Q: What is the target, and where does the binder sit?

A: It is an animal GTP cyclohydrolase 1 feedback regulatory protein. The binder, an antibody Fv, covers parts of two helices and the neighbouring strands and loops.

Q: Here is the target sequence: MPYILISTQIRLETGPTMVGDEYSDPSIMNYLGARKITVLGNNFSEYHVDEPPRLVLDKLDKIGYRVVSMTGVGQTLVWCLHKESSNTL

And here is the starting antibody: VH: EVQLVESGGGLVQPGGSLRLSCAASGFTSDYYEYHWVRQAPGKGLEWVASISVYIDLESYADSVKGRFTISADTSKNTAYLQMNSLRAEDTAVYYCAREDFGYDEDNNIGQNEYWGQGTLVTVSS VL: DIQMTQSPSSLSASVGDRVTITCRASQSILFLLAWYQQKPGKAPKLLIYSADNLASGVPSRFSGSRSGTDFTLTISSLQPEDFATYYCQQHFLGTRTFGQGTKVEIK

How should I read the results?

A: All structures and binding outcomes are computed, and none is measured. Numbering runs sequentially along each chain, not by an antibody scheme. Antibody residues are marked HC (heavy chain) or LC (light chain), and unmarked residues are the target's. Each mutant is compared with the parent sequence, the best design so far.

Q: What happens with HC Tyr31→Glu, HC Leu57→Val and LC Leu32→Tyr?

A: This mutant is predicted to bind far more weakly, with no reliable pose. In the parent, HC Tyr31 rests on Asp25 and Pro26, HC Leu57 on Tyr31 and Ile63, and LC Leu32 on Gly33. A glutamate beside Asp25 could be repelled, but any of the mutations may be responsible.

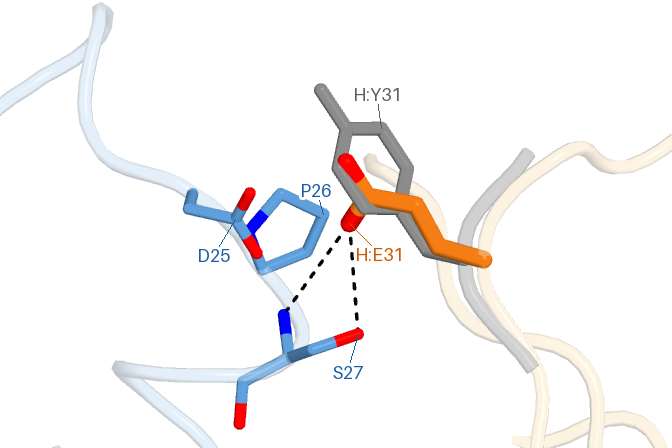
HC Tyr31→Glu near Asp25, Pro26 and Ser27, with the old side chain gray, the new one orange and target residues blue. Each close-up shows one of several predicted models, with close polar atoms joined by dashes; a bond that most other predictions lack is treated as absent in the text.

Q: And HC Tyr31→Asn with HC Ile55→Leu?

A: Predicted affinity is about unchanged, so the parent stays. HC Asn31 trades packing on Asp25 and Pro26 for a hydrogen bond to Ser27. HC Leu55 keeps Tyr31 and gains Ile28 and Ile63, but loses Ser27 and a backbone hydrogen bond to Lys83. Gains and losses may cancel.

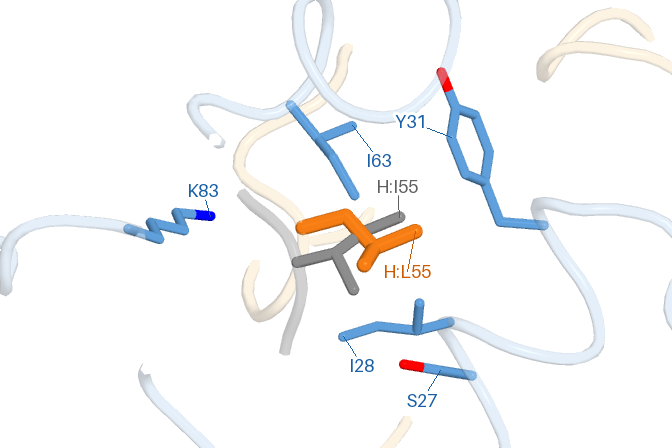
HC Ile55→Leu with Ser27, Ile28, Tyr31, Ile63 and Lys83.

Q: What about HC Asp56→Asn, LC Phe31→Asp and LC His91→Tyr?

A: They are expected to reduce affinity. LC Asp31 forms a salt bridge with Arg35, where the phenylalanine only packs, while the other two positions remain marginal contacts. Losing the ring, or the charge near Lys83, might outweigh the new bridge.

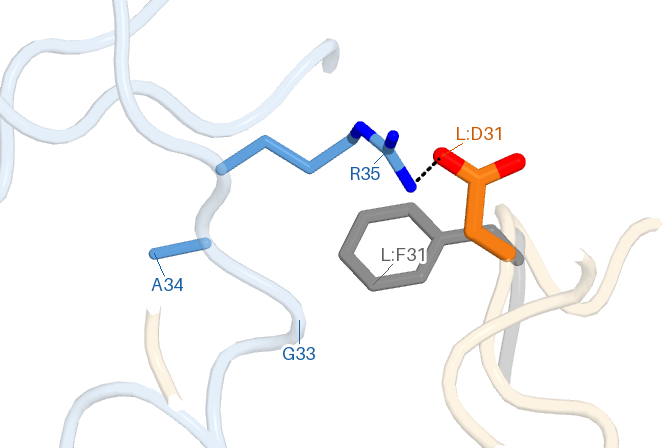
LC Phe31→Asp beside Gly33, Ala34 and Arg35.

Q: How do HC Tyr31→Ile, HC Tyr54→Asn and HC Tyr103→Leu fare?

A: The result is a far poorer predicted binder that cannot be placed with confidence. All three tyrosines line the stretch from Ser24 to Pro26. HC Tyr103, in CDR-H3, also packs against Tyr47 and hydrogen-bonds to the Ser24 backbone, a bond leucine's side chain cannot make. Its individual share of the loss is unknown.

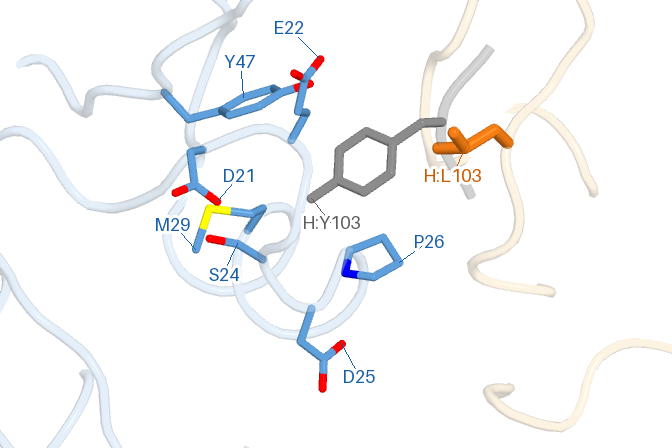
HC Tyr103→Leu, laid onto the parent's pose, near Ser24, Pro26 and Tyr47.

Q: What comes of HC Phe101→Tyr with LC Leu30→Tyr?

A: Predicted binding is much weaker, and no dependable pose emerges. In the parent, HC Phe101 lies against Pro26 and Asn30, and LC Leu30 against Glu51. Either site may lack room for a larger side chain.

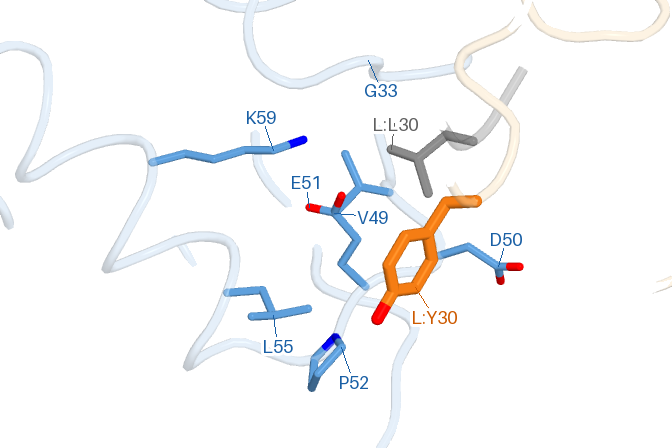
LC Leu30→Tyr near Gly33, Glu51 and Lys59.

Q: And HC Tyr54→Phe with LC Phe92→Tyr?

A: This pair is expected to enhance affinity, and the mutant becomes the parent sequence. LC Tyr92, in CDR-L3, keeps the ring against Lys59 and adds packing and a hydrogen bond with Glu51. HC Phe54 leaves Asp25 and only grazes Ser27. The added hydroxyl is a plausible cause, though it is not tested alone.

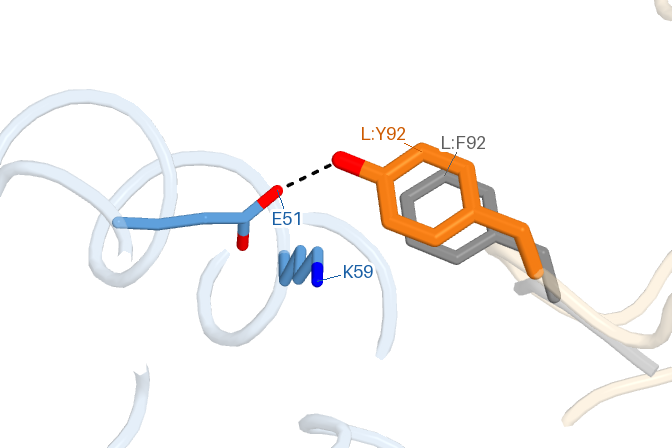
LC Phe92→Tyr with Glu51 and Lys59.

Q: What does LC Leu30→Gly do?

A: It makes little difference to predicted affinity and is not kept. The leucine touches Gly33 and Glu51, whereas glycine makes no lasting contact, so that packing seems dispensable.

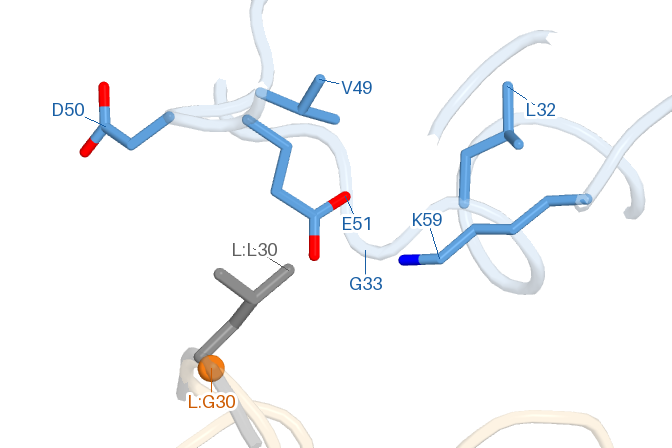
LC Leu30→Gly near Gly33 and Glu51.

Q: What about HC Asp56→Glu and LC Asp52→Ser?

A: The mutant is predicted to bind about as well as the parent, which stays. HC Glu56 preserves the parent's salt bridge to Lys83 and adds a hydrogen bond to Ser86. Arg35 loses its salt bridge to LC Asp52 and its hydrogen bond to the LC Ser50 backbone, and now lies near the like-charged LC Arg66. The effects may offset, or both be small.

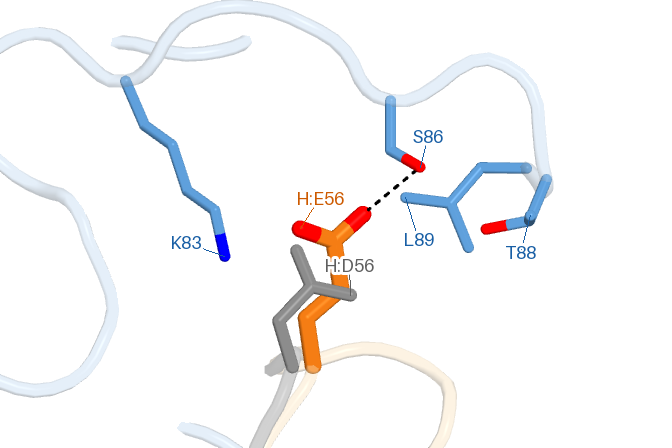
HC Asp56→Glu near Lys83 and Ser86.

Q: How about HC Leu57→Gly, HC Tyr103→Asp and LC Phe31→Tyr?

A: Together they are expected to reduce affinity sharply. HC Gly57 and HC Asp103 lose their hold on the target, while LC Tyr31 keeps Arg35 but not Gly33. The Lys83 salt bridge and CDR-H3 backbone bonds to Lys36 and Tyr47 also vanish. Stripping two packing side chains probably loosens the heavy chain, and aspartate may suit the surroundings of Asp21, Glu22 and Asp25 poorly.

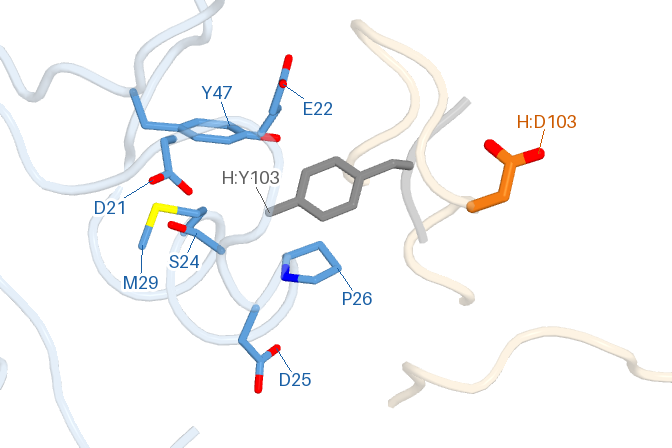
HC Tyr103→Asp near Asp21, Glu22, Ser24, Asp25, Pro26 and Tyr47.

Q: What does LC Leu32→Gln do?

A: It gives a better predicted binder and joins the parent sequence. Like leucine, this CDR-L1 glutamine rests on Gly33, but it also hydrogen-bonds to the Asn30 backbone, and LC Tyr92 gains a hydrogen bond to Lys59. With only one mutation, the credit is clear. The amide likely satisfies exposed backbone near the helix end, which leucine cannot do.

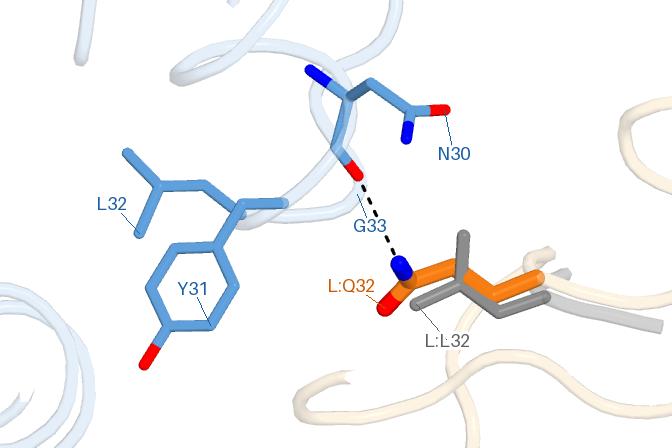
LC Leu32→Gln with Asn30, Tyr31, Leu32 and Gly33.

Q: And HC Leu57→Val, HC Tyr103→Ile and LC Gly94→Ile?

A: This mutant is predicted to bind more weakly. HC Ile103 loses the Ser24 hydrogen bond and only brushes Pro26 and Tyr47. HC Val57 contacts Ile63 instead of Tyr31, and LC Ile94, like the glycine, hardly reaches Tyr31. The Lys83 salt bridge and some packing on Ser27 and Glu51 go too. Hydrophobicity alone seems a poor substitute for tyrosine's reach and hydroxyl, although the mutations are not separated.

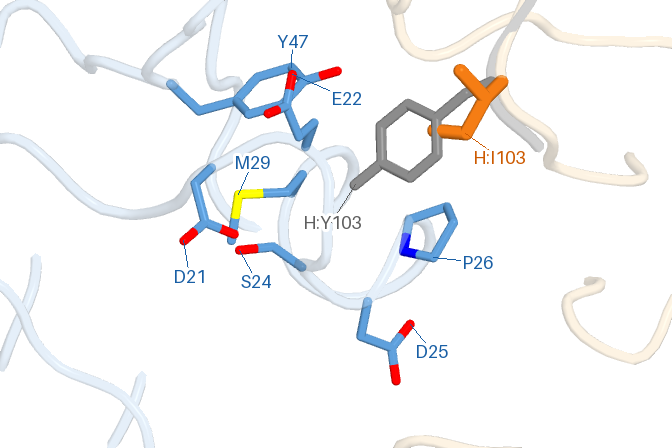
HC Tyr103→Ile near Ser24, Pro26 and Tyr47.

Q: What happens with HC Phe54→Leu, HC Asn107→Gly and LC Leu93→Gly?

A: Tighter binding is predicted, and all three are carried forward. LC Gly93 exchanges packing on Lys59 for a backbone hydrogen bond to Lys62. HC Gly107 keeps the backbone bond to Tyr47, which needs no side chain, and HC position 54 remains peripheral. HC Ile55 gains packing on Ile28, and HC Asp56 on Lys83. Smaller residues may let the loops settle closer, but no single mutation can claim the gain.

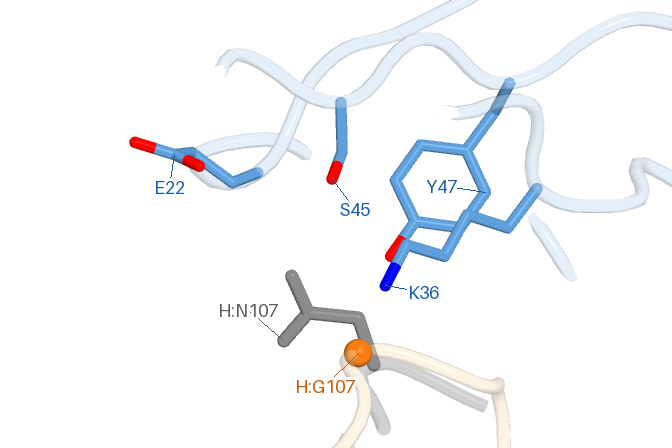
HC Asn107→Gly near Glu22, Lys36, Ser45 and Tyr47.

Q: What about HC Val53→Pro with HC Asp104→Gly?

A: Expected affinity stays about level, and neither is kept. Neither position has a steady contact with the target before or after, which may explain the tolerance.

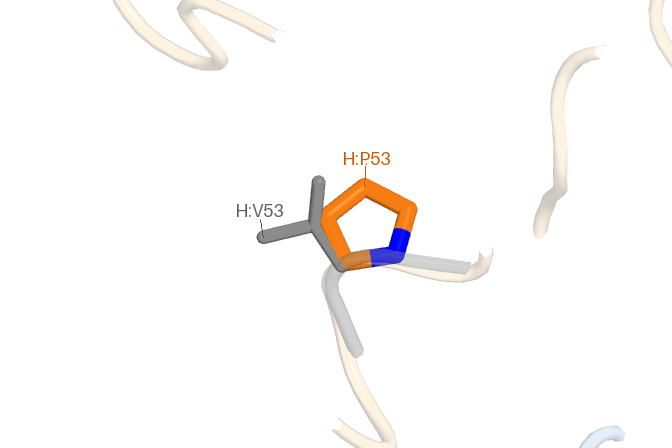
HC Val53→Pro, with no target residue close enough to draw.

Q: And HC Ile55→Arg with HC Leu57→Phe?

A: This is a much poorer predicted binder, with no trustworthy pose. In the parent, these CDR-H2 residues together cover Ile28, Tyr31 and Ile63, a hydrophobic patch flanked by Lys62 and Lys83. Arginine would bring positive charge near those lysines, and phenylalanine may crowd the patch.

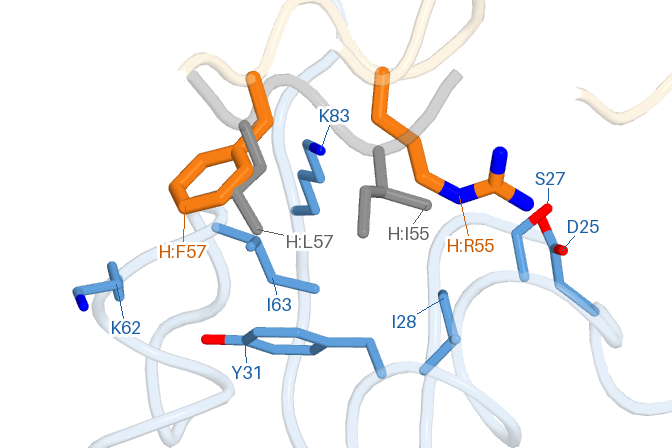
HC Ile55→Arg and HC Leu57→Phe, laid onto the parent's pose, near Ile28, Tyr31, Lys62, Ile63 and Lys83.

Q: How do HC Leu54→Phe, HC Asp104→Gly and HC Glu113→Met fare?

A: Predicted binding is much the same, so the parent stands. HC Phe54 skims Asp25 and Ser27, little more than leucine does, and the other two positions stay off the target. Elsewhere, HC Gln111 gains a hydrogen bond to Asn30 while HC Asp56 loses packing on Lys83.

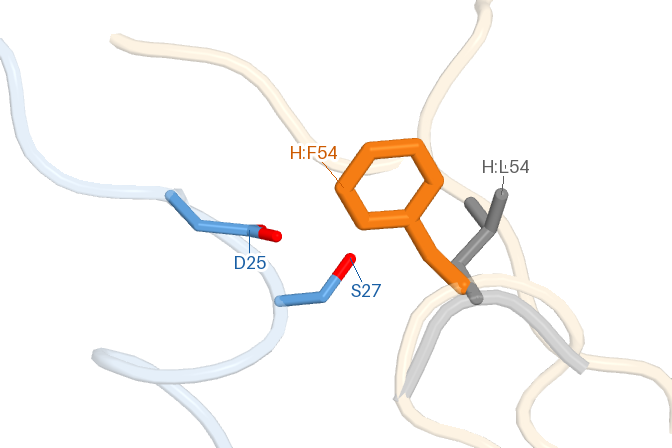
HC Leu54→Phe near Asp25 and Ser27.

Q: Which design is best overall?

A: It carries HC Tyr54→Leu, HC Asn107→Gly, LC Leu32→Gln, LC Phe92→Tyr and LC Leu93→Gly. It is predicted to bind far more tightly than the start, with a confidently modelled interface.

Its sequence is: VH: EVQLVESGGGLVQPGGSLRLSCAASGFTSDYYEYHWVRQAPGKGLEWVASISVLIDLESYADSVKGRFTISADTSKNTAYLQMNSLRAEDTAVYYCAREDFGYDEDGNIGQNEYWGQGTLVTVSS VL: DIQMTQSPSSLSASVGDRVTITCRASQSILFQLAWYQQKPGKAPKLLIYSADNLASGVPSRFSGSRSGTDFTLTISSLQPEDFATYYCQQHYGGTRTFGQGTKVEIK

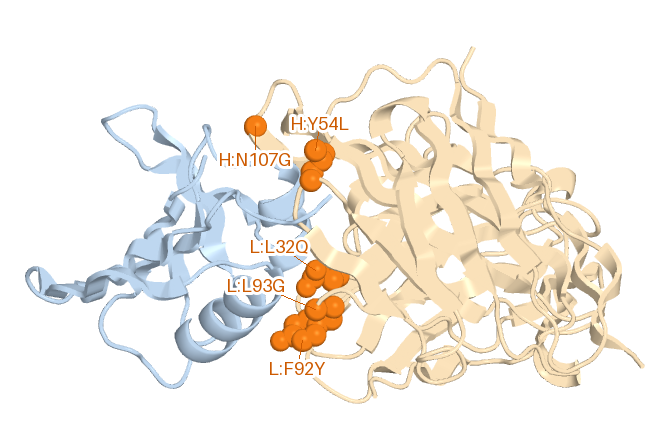
The final complex, with the target pale blue, the binder pale orange and side chains that differ from the start as orange spheres.

Q: What does this target want from a binder?

A: The predictions favor medium-sized aliphatic residues at HC 55 and 57 over Ile28, Tyr31 and Ile63, with an acid at HC 56 for Lys83. They favor keeping HC Phe101 and HC Tyr103 around Pro26, the tyrosine also engaging Ser24 and Tyr47. On the light chain, they favor hydrogen bonding added to existing packing: LC Gln32 for the Asn30 and Tyr31 backbone, the best-isolated gain, and LC Tyr92 for Glu51 and Lys59. Glycine suits HC 107 and LC 93, where the backbone makes the bond.

They argue against replacing HC Tyr103 with aliphatic or acidic residues, shrinking or enlarging HC Leu57, putting positive charge at HC 55, and counting on an extra salt bridge to Arg35. These cautions come from combined mutations, so each remains an inference.